Client: The target is a eukaryotic Costars domain-containing protein: MDIDHEISLLVACLKRIAEPGPDGKLQTTFGKIFTDEILEQQLESLVGTMKAAKKRGIISFEGQMLLQGAHDHVVVTLLKDE

The starting antibody Fv, with its heavy chain (HC) and light chain (LC) each numbered sequentially, is: VH: QVQLVQSGAEVKKPGSSVKVSCKASGYTLTNDALHWVRQAPGQGLEWMGWIVPLYGLTQYNEKFKGRVTITADKSTSTAYMELSSLRSEDTAVYYCAREGGREYYWGQGTTVTVSS VL: DIQMTQSPSSLSASVGDRVTITCKASQNIRSYYAWYQQKPGKAPKSLISSASSLHSGVPSRFSGSGSGTDFTLTISSLQPEDFATYFCQQHYNDLWTFGQGTKVEIK

The two are predicted to dock like this:
């Protein structure tokens, strides 16, 4: 399994739907990522890919639990453009 | 219907190892993260770690200092937690729990008794 | 590590009572906490995540509030099926940490 490919799909989604935040880095929310229909068709595991991307320092978000509804407001920031 | 079915109760001697299984049905094991949590008799819950089965990516609670290994077999939709160098304080019910983006499910638990 | 301290450790209440359980975190965890219900011999059941978000199938008599370090779970009118042990949980850092639990018993 090529984890880099799954992460590249996540990064492409962020480039499409996110907007510059206070520090100039692209930001969106977990809720917006979760409901993106393009990404849903591309990824096998959104939560798994997000955990992997965070562990690699590609994205950031607070906390270690992502549930639709409860965590929709969690800000996701793109740290590295890969 | 999403279900997590765990292996049966085990009795172990100190110093040995135990491997608990957690079989997923009603969904594909690779879709999200799976956590392991234990509960000693009369005590609270203690998080052990998680796995992303798609990648084999893990994160562990440092309390276990490398005694825990979490794995997954995608072909059988089964995750495993192995705890080595067992001590009497490892006597507990061990739970697997699914973190899916929509839902969070728990297995029924596996009782592990470590008797001297 | 972030410690979660629940109070009380147990309480006795009657059907219809309003019950409040509190949890304190050893540092600011913002809204990254959850509440679980557990009955004897059963796995925990998720009630509330991220402050006040009720999980599917959880009755509206359950509510959560708080941010930062002090959090509450409230049961507005206790029902017979609510006698159980309740745990708070933080998921702000790299760990999940649970409180020691609060046992709600019939008076």
């Amino acid at each position: 399994m090529d984890i880099d490919h799954e992460i590249s799909l996540l990064v492409a989604c962020l480039k499409r739907i996110a907007e510059p935040g206070p520090d100039g880095k692209l930001q969106t929310t977990f809720g917006k990522i979760f409901t993106d229909e393009i990404l849903e068709q591309q990824l096998e595991s959104l939560v798994g890919t997000m955990k992997a991307a965070k562990k690699r320092g590609i994205i950031s978000f607070e906390g270690q639990m992502l549930l639709q509804g409860a965590h929709d407001h969690v800000v996701v920031t793109l740290l590295k453009d890969e | 219907q999403v279900q997590l079915v765990q292996s049966g109760a085990e009795v172990k001697k100190p110093g040995s190892s135990v491997k608990v299984s957690c079989k997923a049905s009603g969904y594909t094991l690779t879709n999200d993260a799976l956590h392991w949590v234990r509960q000693a008799p009369g005590q609270g819950l203690e998080w052990m770690g998680w796995i992303v089965p798609l990648y084999g990516l893990t994160q562990y609670n440092e309390k276990f200092k490398g005694r825990v290994t979490i794995t997954a077999d995608k072909s059988t939709s089964t995750a495993y937690m192995e705890l080595s160098s067992l001590r009497s304080e490892d006597t507990a019910v061990y739970y697997c729990a699914r973190e899916g983006g929509r839902e969070y499910y728990w297995g029924q638990g596996t009782t592990v008794t470590v008797s001297s | 590590d972030i410690q979660m301290t629940q109070s009380p450790s147990s309480l006795s209440a009657s059907v219809g009572d309003r019950v409040t359980i509190t949890c304190k975190a050893s540092q600011n965890i913002r809204s990254y906490y959850a509440w679980y219900q557990q009955k004897p011999g059963k796995a925990p059941k998720s009630l509330i995540s991220s402050a006040s978000s009720l999980h599917s199938g959880v009755p509206s008599r359950f509510s959560g509030s708080g941010s930062g370090t002090d959090f509450t779970l409230t049961i507005s009118s206790l029902q017979p099926e609510d006698f159980a042990t309740y745990f708070c949980q933080q998921h702000y850092n790299d760990l999940w940490t649970f409180g020691q639990g609060t046992k709600v018993e019939i008076k």

Consultant: All structures and binding outcomes here are predictions from modelled complexes, not measurements.

Client: What does HC Tyr55Met do?

Consultant: In CDR-H2, this tyrosine packs against target Ile3, Glu6 and Ala52 and hydrogen-bonds to Thr49. The change is predicted to be neutral. Methionine keeps only the Ile3 contact, so the others seem dispensable.

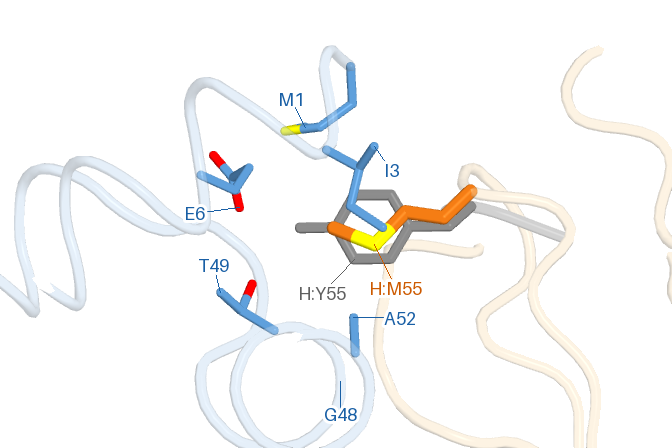
HC Tyr55Met near target Ile3, Glu6, Thr49 and Ala52, with the old side chain gray, the new one orange and target residues blue. In every panel, a dashed line is a polar contact in that particular model; some don't hold up in repeat predictions, and the text doesn't count them.

Client: And HC Leu54Glu + HC Glu99Trp + LC Arg30Tyr?

Consultant: Leu54 rests on target Met1 and Glu44. Glu99, in CDR-H3, forms a salt bridge with target Lys51, hydrogen-bonds to the Leu66 backbone and touches Val47. Arg30 pairs with target Glu62. The modelled interface deteriorates sharply, leaving no reliable pose. Removing salt bridges and placing an acid near Glu44 could both hurt, but their effects are inseparable here.

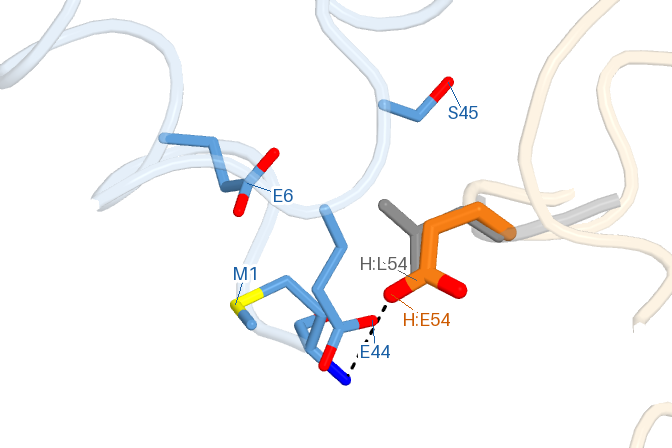
HC Leu54Glu with target Met1, Glu6, Glu44 and Ser45.

Client: What about HC Gly100His?

Consultant: This CDR-H3 glycine only grazes target Leu66 and Leu67. Predicted binding is about the same. Histidine merely brushes Leu67, and contacts gained and lost elsewhere may cancel out.

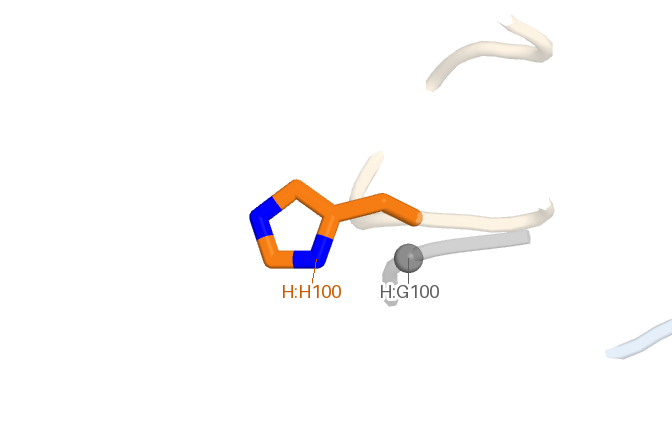
HC Gly100His, with no target residue close enough to draw.

Client: How does HC Glu99Trp + HC Gly100Met + LC Tyr32Ser fare?

Consultant: Besides Glu99 and its marginal neighbor, this alters a CDR-L1 tyrosine that hydrogen-bonds to target Glu62 and lies against Glu62, Gly63 and Val74. The mutant is computed to be highly unfavorable, with no dependable placement. Losing the Lys51 pairing, the aromatic surface or both may be responsible.

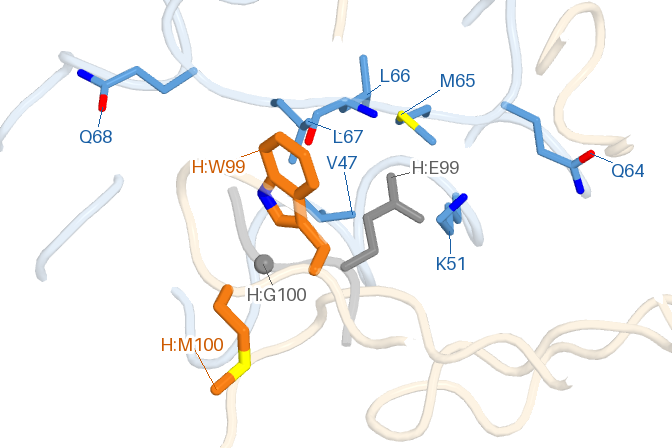
HC Glu99Trp + HC Gly100Met laid onto the parent's pose, near target Val47, Lys51 and Leu66.

Client: What happens with HC Tyr55Val?

Consultant: This replaces the ring beside target Ile3, Glu6, Thr49 and Ala52. The modelled interface holds steady. Valine retains Ile3, while LC His91 and Asn93 gain contacts with target Gln64. As with methionine, a modest hydrophobic contact appears sufficient.

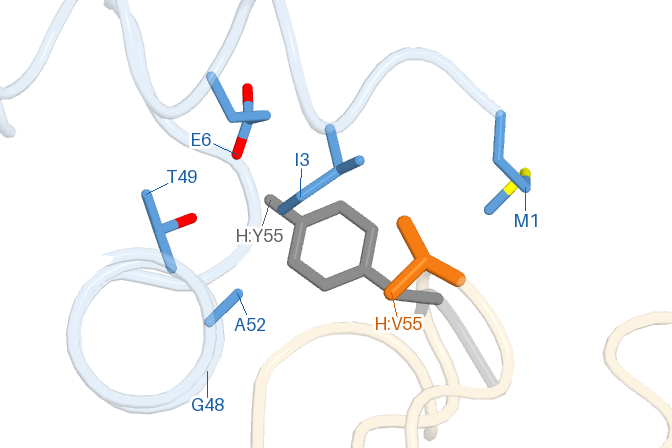
HC Tyr55Val with target Ile3, Glu6, Thr49 and Ala52.

Client: And HC Glu99Phe + LC Asn93His + LC Asp94Asn?

Consultant: Glu99 holds target Lys51, whereas the two CDR-L3 residues only skim target Gln64. The mutant is predicted to destabilize the complex severely, and its position becomes uncertain. I suspect the phenylalanine, which cannot pair with lysine's charge, though it is not isolated.

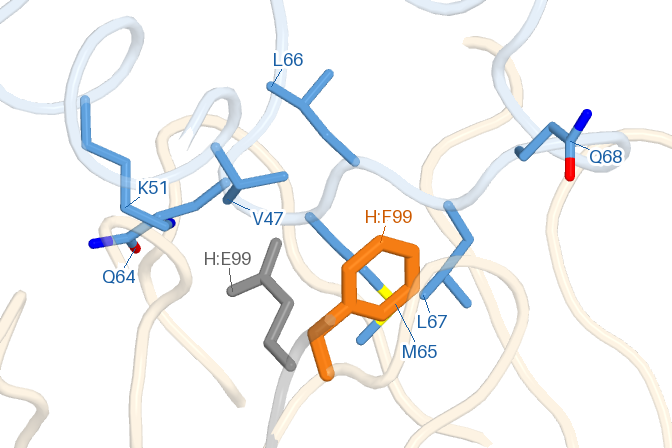
HC Glu99Phe laid onto the parent's pose, near target Val47, Lys51 and Leu66.

Client: What of HC Asp32Ser + HC Leu54Ala + HC Gly101Tyr?

Consultant: Asp32 and Gly101 use their backbones to hydrogen-bond to target Ser45 and Gln68, respectively, and Leu54 covers target Met1 and Glu44. Together the changes are predicted to be neutral. Both backbone bonds survive. Alanine loses the leucine's packing, while tyrosine reaches target Phe34 and HC Arg102 meets Gln68, possibly compensating.

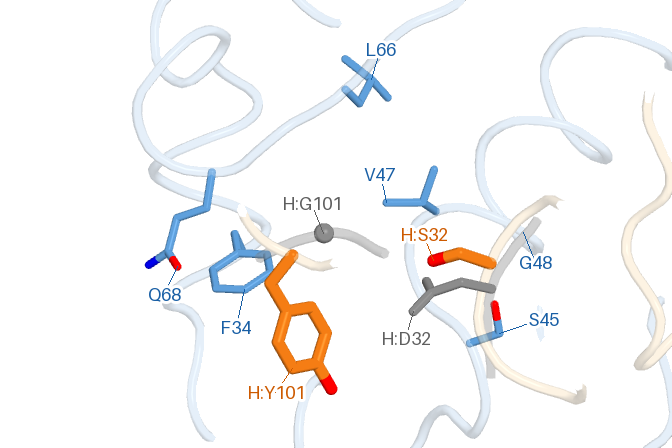
HC Gly101Tyr + HC Asp32Ser with target Phe34, Ser45 and Gln68.

Client: How about HC Asp32His + HC Val52Gly + LC Tyr92Phe?

Consultant: Asp32 bonds to target Ser45, Val52 sits against target Gly48 and Lys51, and Tyr92 makes a backbone hydrogen bond with target Gly63. This is predicted to impair binding greatly, and no trustworthy pose emerges. Histidine might crowd its site, or glycine might leave a gap over the target helix.

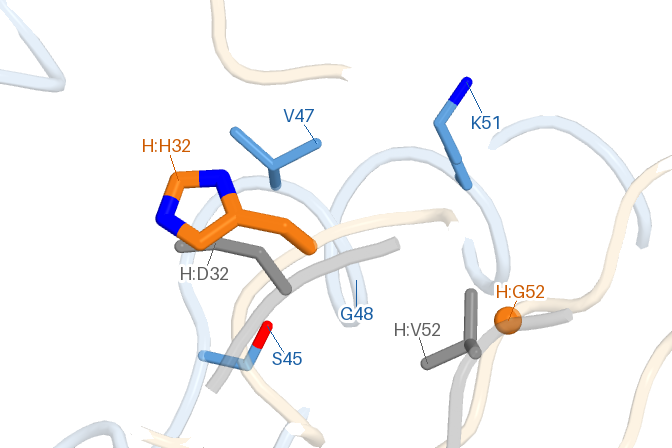
HC Asp32His + HC Val52Gly laid onto the parent's pose, near target Ser45, Gly48 and Lys51.

Client: And HC Asp32Pro + HC Glu99Asp + LC Asp94Ile?

Consultant: The original residues engage target Ser45, Lys51 and, faintly, Gln64, in that order. The mutant is predicted to be strongly deleterious, without a settled binding position. Proline constrains the backbone and lacks an amide hydrogen, while aspartate may be too short to do Glu99's job. Either could contribute.

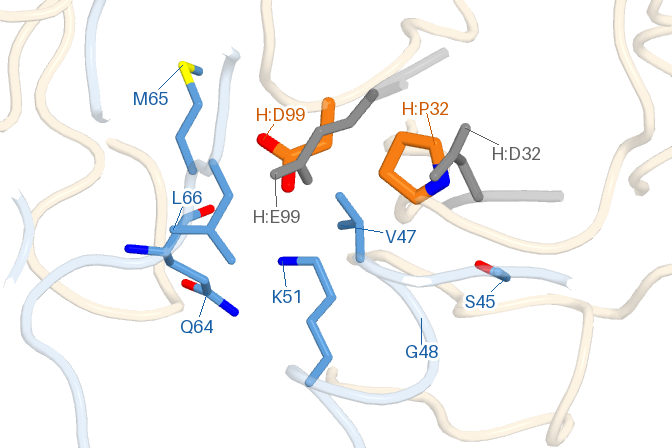
HC Glu99Asp + HC Asp32Pro laid onto the parent's pose, near target Ser45, Lys51 and Leu66.

Client: What does HC Asp32Arg do?

Consultant: This CDR-H1 residue meets target Ser45 through its backbone. The change is computed to be very unfavorable, and the model cannot place the antibody reliably. The side chain evidently matters too. Since serine is tolerated in an earlier combination, limited room or the added positive charge seems a likelier cause than losing the acid.

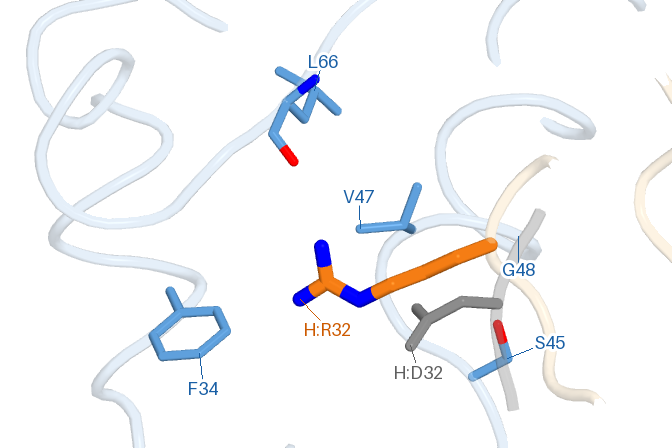
HC Asp32Arg laid onto the parent's pose, near target Phe34, Ser45 and Val47.

Client: And LC Arg30Met?

Consultant: The arginine, in CDR-L1, forms a salt bridge with target Glu62. The computed effect is negligible. Methionine hardly reaches Glu62, and HC Arg102 trades target Phe34 for Gln68. This salt bridge seems to contribute little, perhaps because water competes for it.

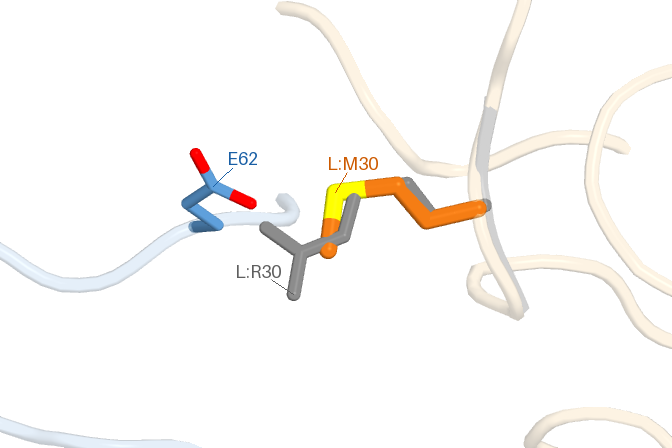
LC Arg30Met with target Glu62.

Client: What about LC His91Asn?

Consultant: This CDR-L3 histidine shares a backbone hydrogen bond with target Gln64, packs against Met65 and hydrogen-bonds to His71. The change is predicted to be beneficial, and the mutant becomes the parent sequence. Asparagine keeps the Gln64 and Met65 contacts but drops the His71 bond. HC Glu99 now touches Met65, and LC Trp96 loses its bond to the Gln64 backbone. A smaller residue may fit more easily, but the contacts do not clearly explain the gain.

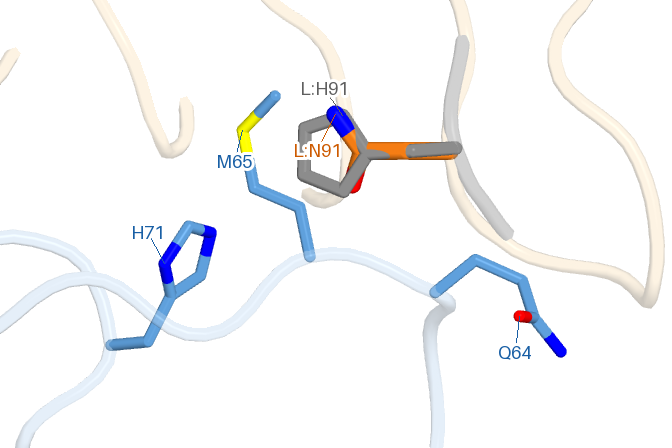
LC His91Asn with target Gln64, Met65 and His71.

Client: How does LC Tyr32Trp + LC Ala51Asn + LC His55Gln fare?

Consultant: Tyr32 hydrogen-bonds to target Glu62 and covers Gly63 and Val74. In CDR-L2, Ala51 has no steady contact and His55 just brushes target Leu67. The modelled interface improves greatly, so all three changes join Asn91 in the parent sequence. Tryptophan preserves the tyrosine's contacts and also packs against target His71. Asn51 grazes target Ala70, and Gln55 makes no lasting contact. Elsewhere, HC Thr30 gains a hydrogen bond to target Glu44, while LC Ser50 lets go of Ala70. The broader ring, still able to donate a hydrogen bond, is a plausible cause, but no mutant tests it alone.

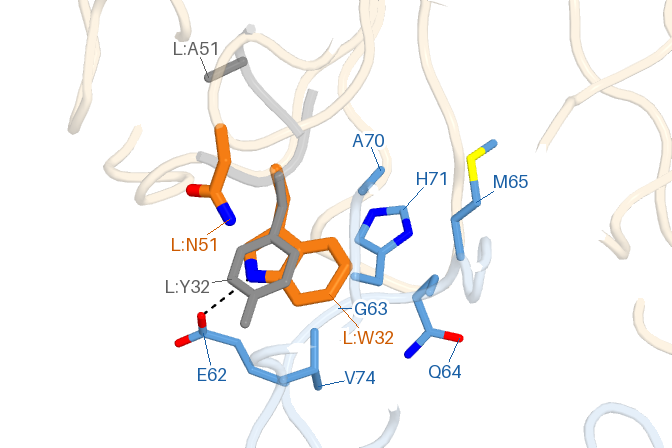
LC Tyr32Trp + LC Ala51Asn with target Glu62, Gly63, Ala70, His71 and Val74.

Client: And HC Asn31Ile?

Consultant: In the parent sequence, this CDR-H1 asparagine hydrogen-bonds to the backbone of target Glu44, and its own backbone bonds to Ser45. The change is predicted to be neutral. Isoleucine keeps only the Ser45 bond, suggesting that the asparagine side chain adds little.

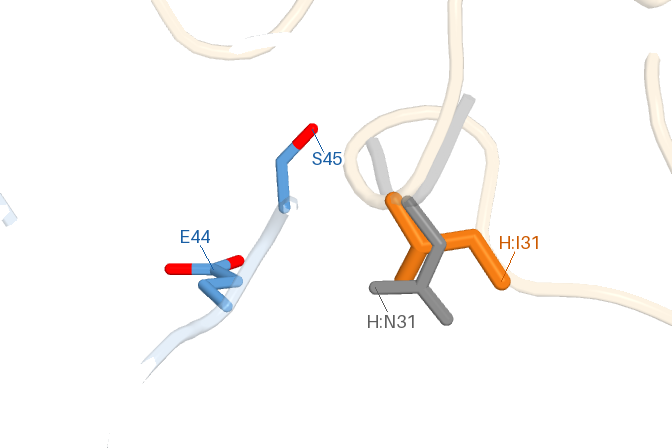
HC Asn31Ile with target Glu44 and Ser45.

Client: What happens with HC Glu99Leu?

Consultant: Here the glutamate pairs with target Lys51, touches Met65 and hydrogen-bonds to the Leu66 backbone. Leucine is predicted to destabilize the complex drastically, leaving no credible pose. It can make neither polar interaction, and this single change supports the suspicion that replacing Glu99 also harms the earlier combinations.

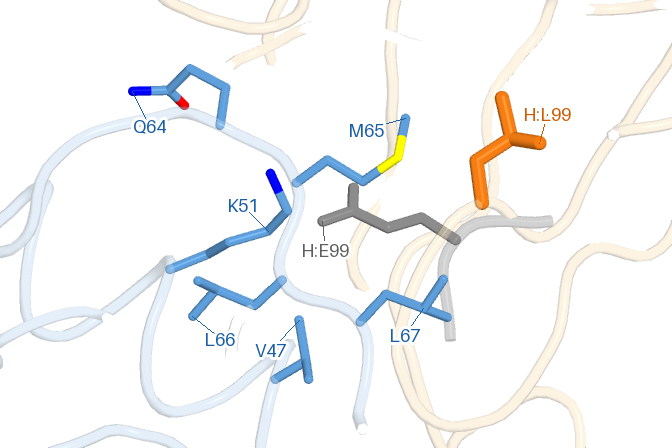
HC Glu99Leu laid onto the parent's pose, near target Lys51, Met65 and Leu66.

Client: Which design comes out best?

Consultant: The one carrying LC Tyr32Trp + LC Ala51Asn + LC His55Gln + LC His91Asn, which is predicted to bind far better than the start: VH: QVQLVQSGAEVKKPGSSVKVSCKASGYTLTNDALHWVRQAPGQGLEWMGWIVPLYGLTQYNEKFKGRVTITADKSTSTAYMELSSLRSEDTAVYYCAREGGREYYWGQGTTVTVSS VL: DIQMTQSPSSLSASVGDRVTITCKASQNIRSWYAWYQQKPGKAPKSLISSNSSLQSGVPSRFSGSGSGTDFTLTISSLQPEDFATYFCQQNYNDLWTFGQGTKVEIK

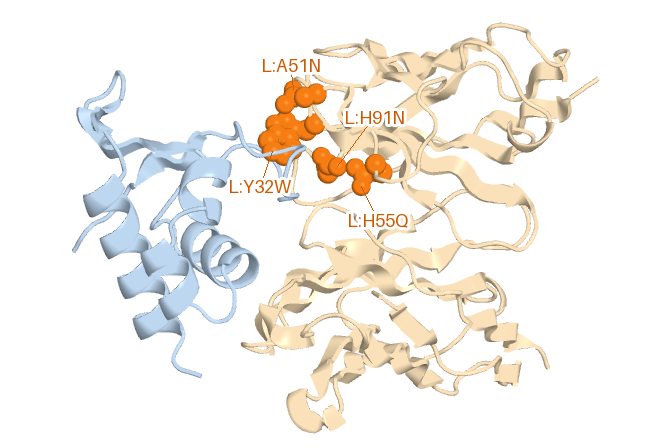
The whole final complex, with the target pale blue, the binder pale orange and side chains that differ from the start as orange spheres.

Client: What does this target want from a binder?

Consultant: The predictions favor glutamate at HC 99, reaching target Lys51 and the Leu66 backbone, with HC Ala33, Trp50 and Val52 packed around that lysine. Along the target loop from Glu62 to Val74, they favor asparagine over histidine at LC 91 and probably a broad, hydrogen-bonding aromatic at LC 32. Backbone bonds to target Ser45, Gln64 and Gln68 persist in the best design.

HC 31, 55 and 100 and LC 30 tolerate the single changes tried, so a visible contact is not necessarily an important one. The predictions argue against replacing HC Glu99, possibly even with aspartate. At HC 32 they favor a small polar residue, so avoid arginine and treat histidine and proline with caution.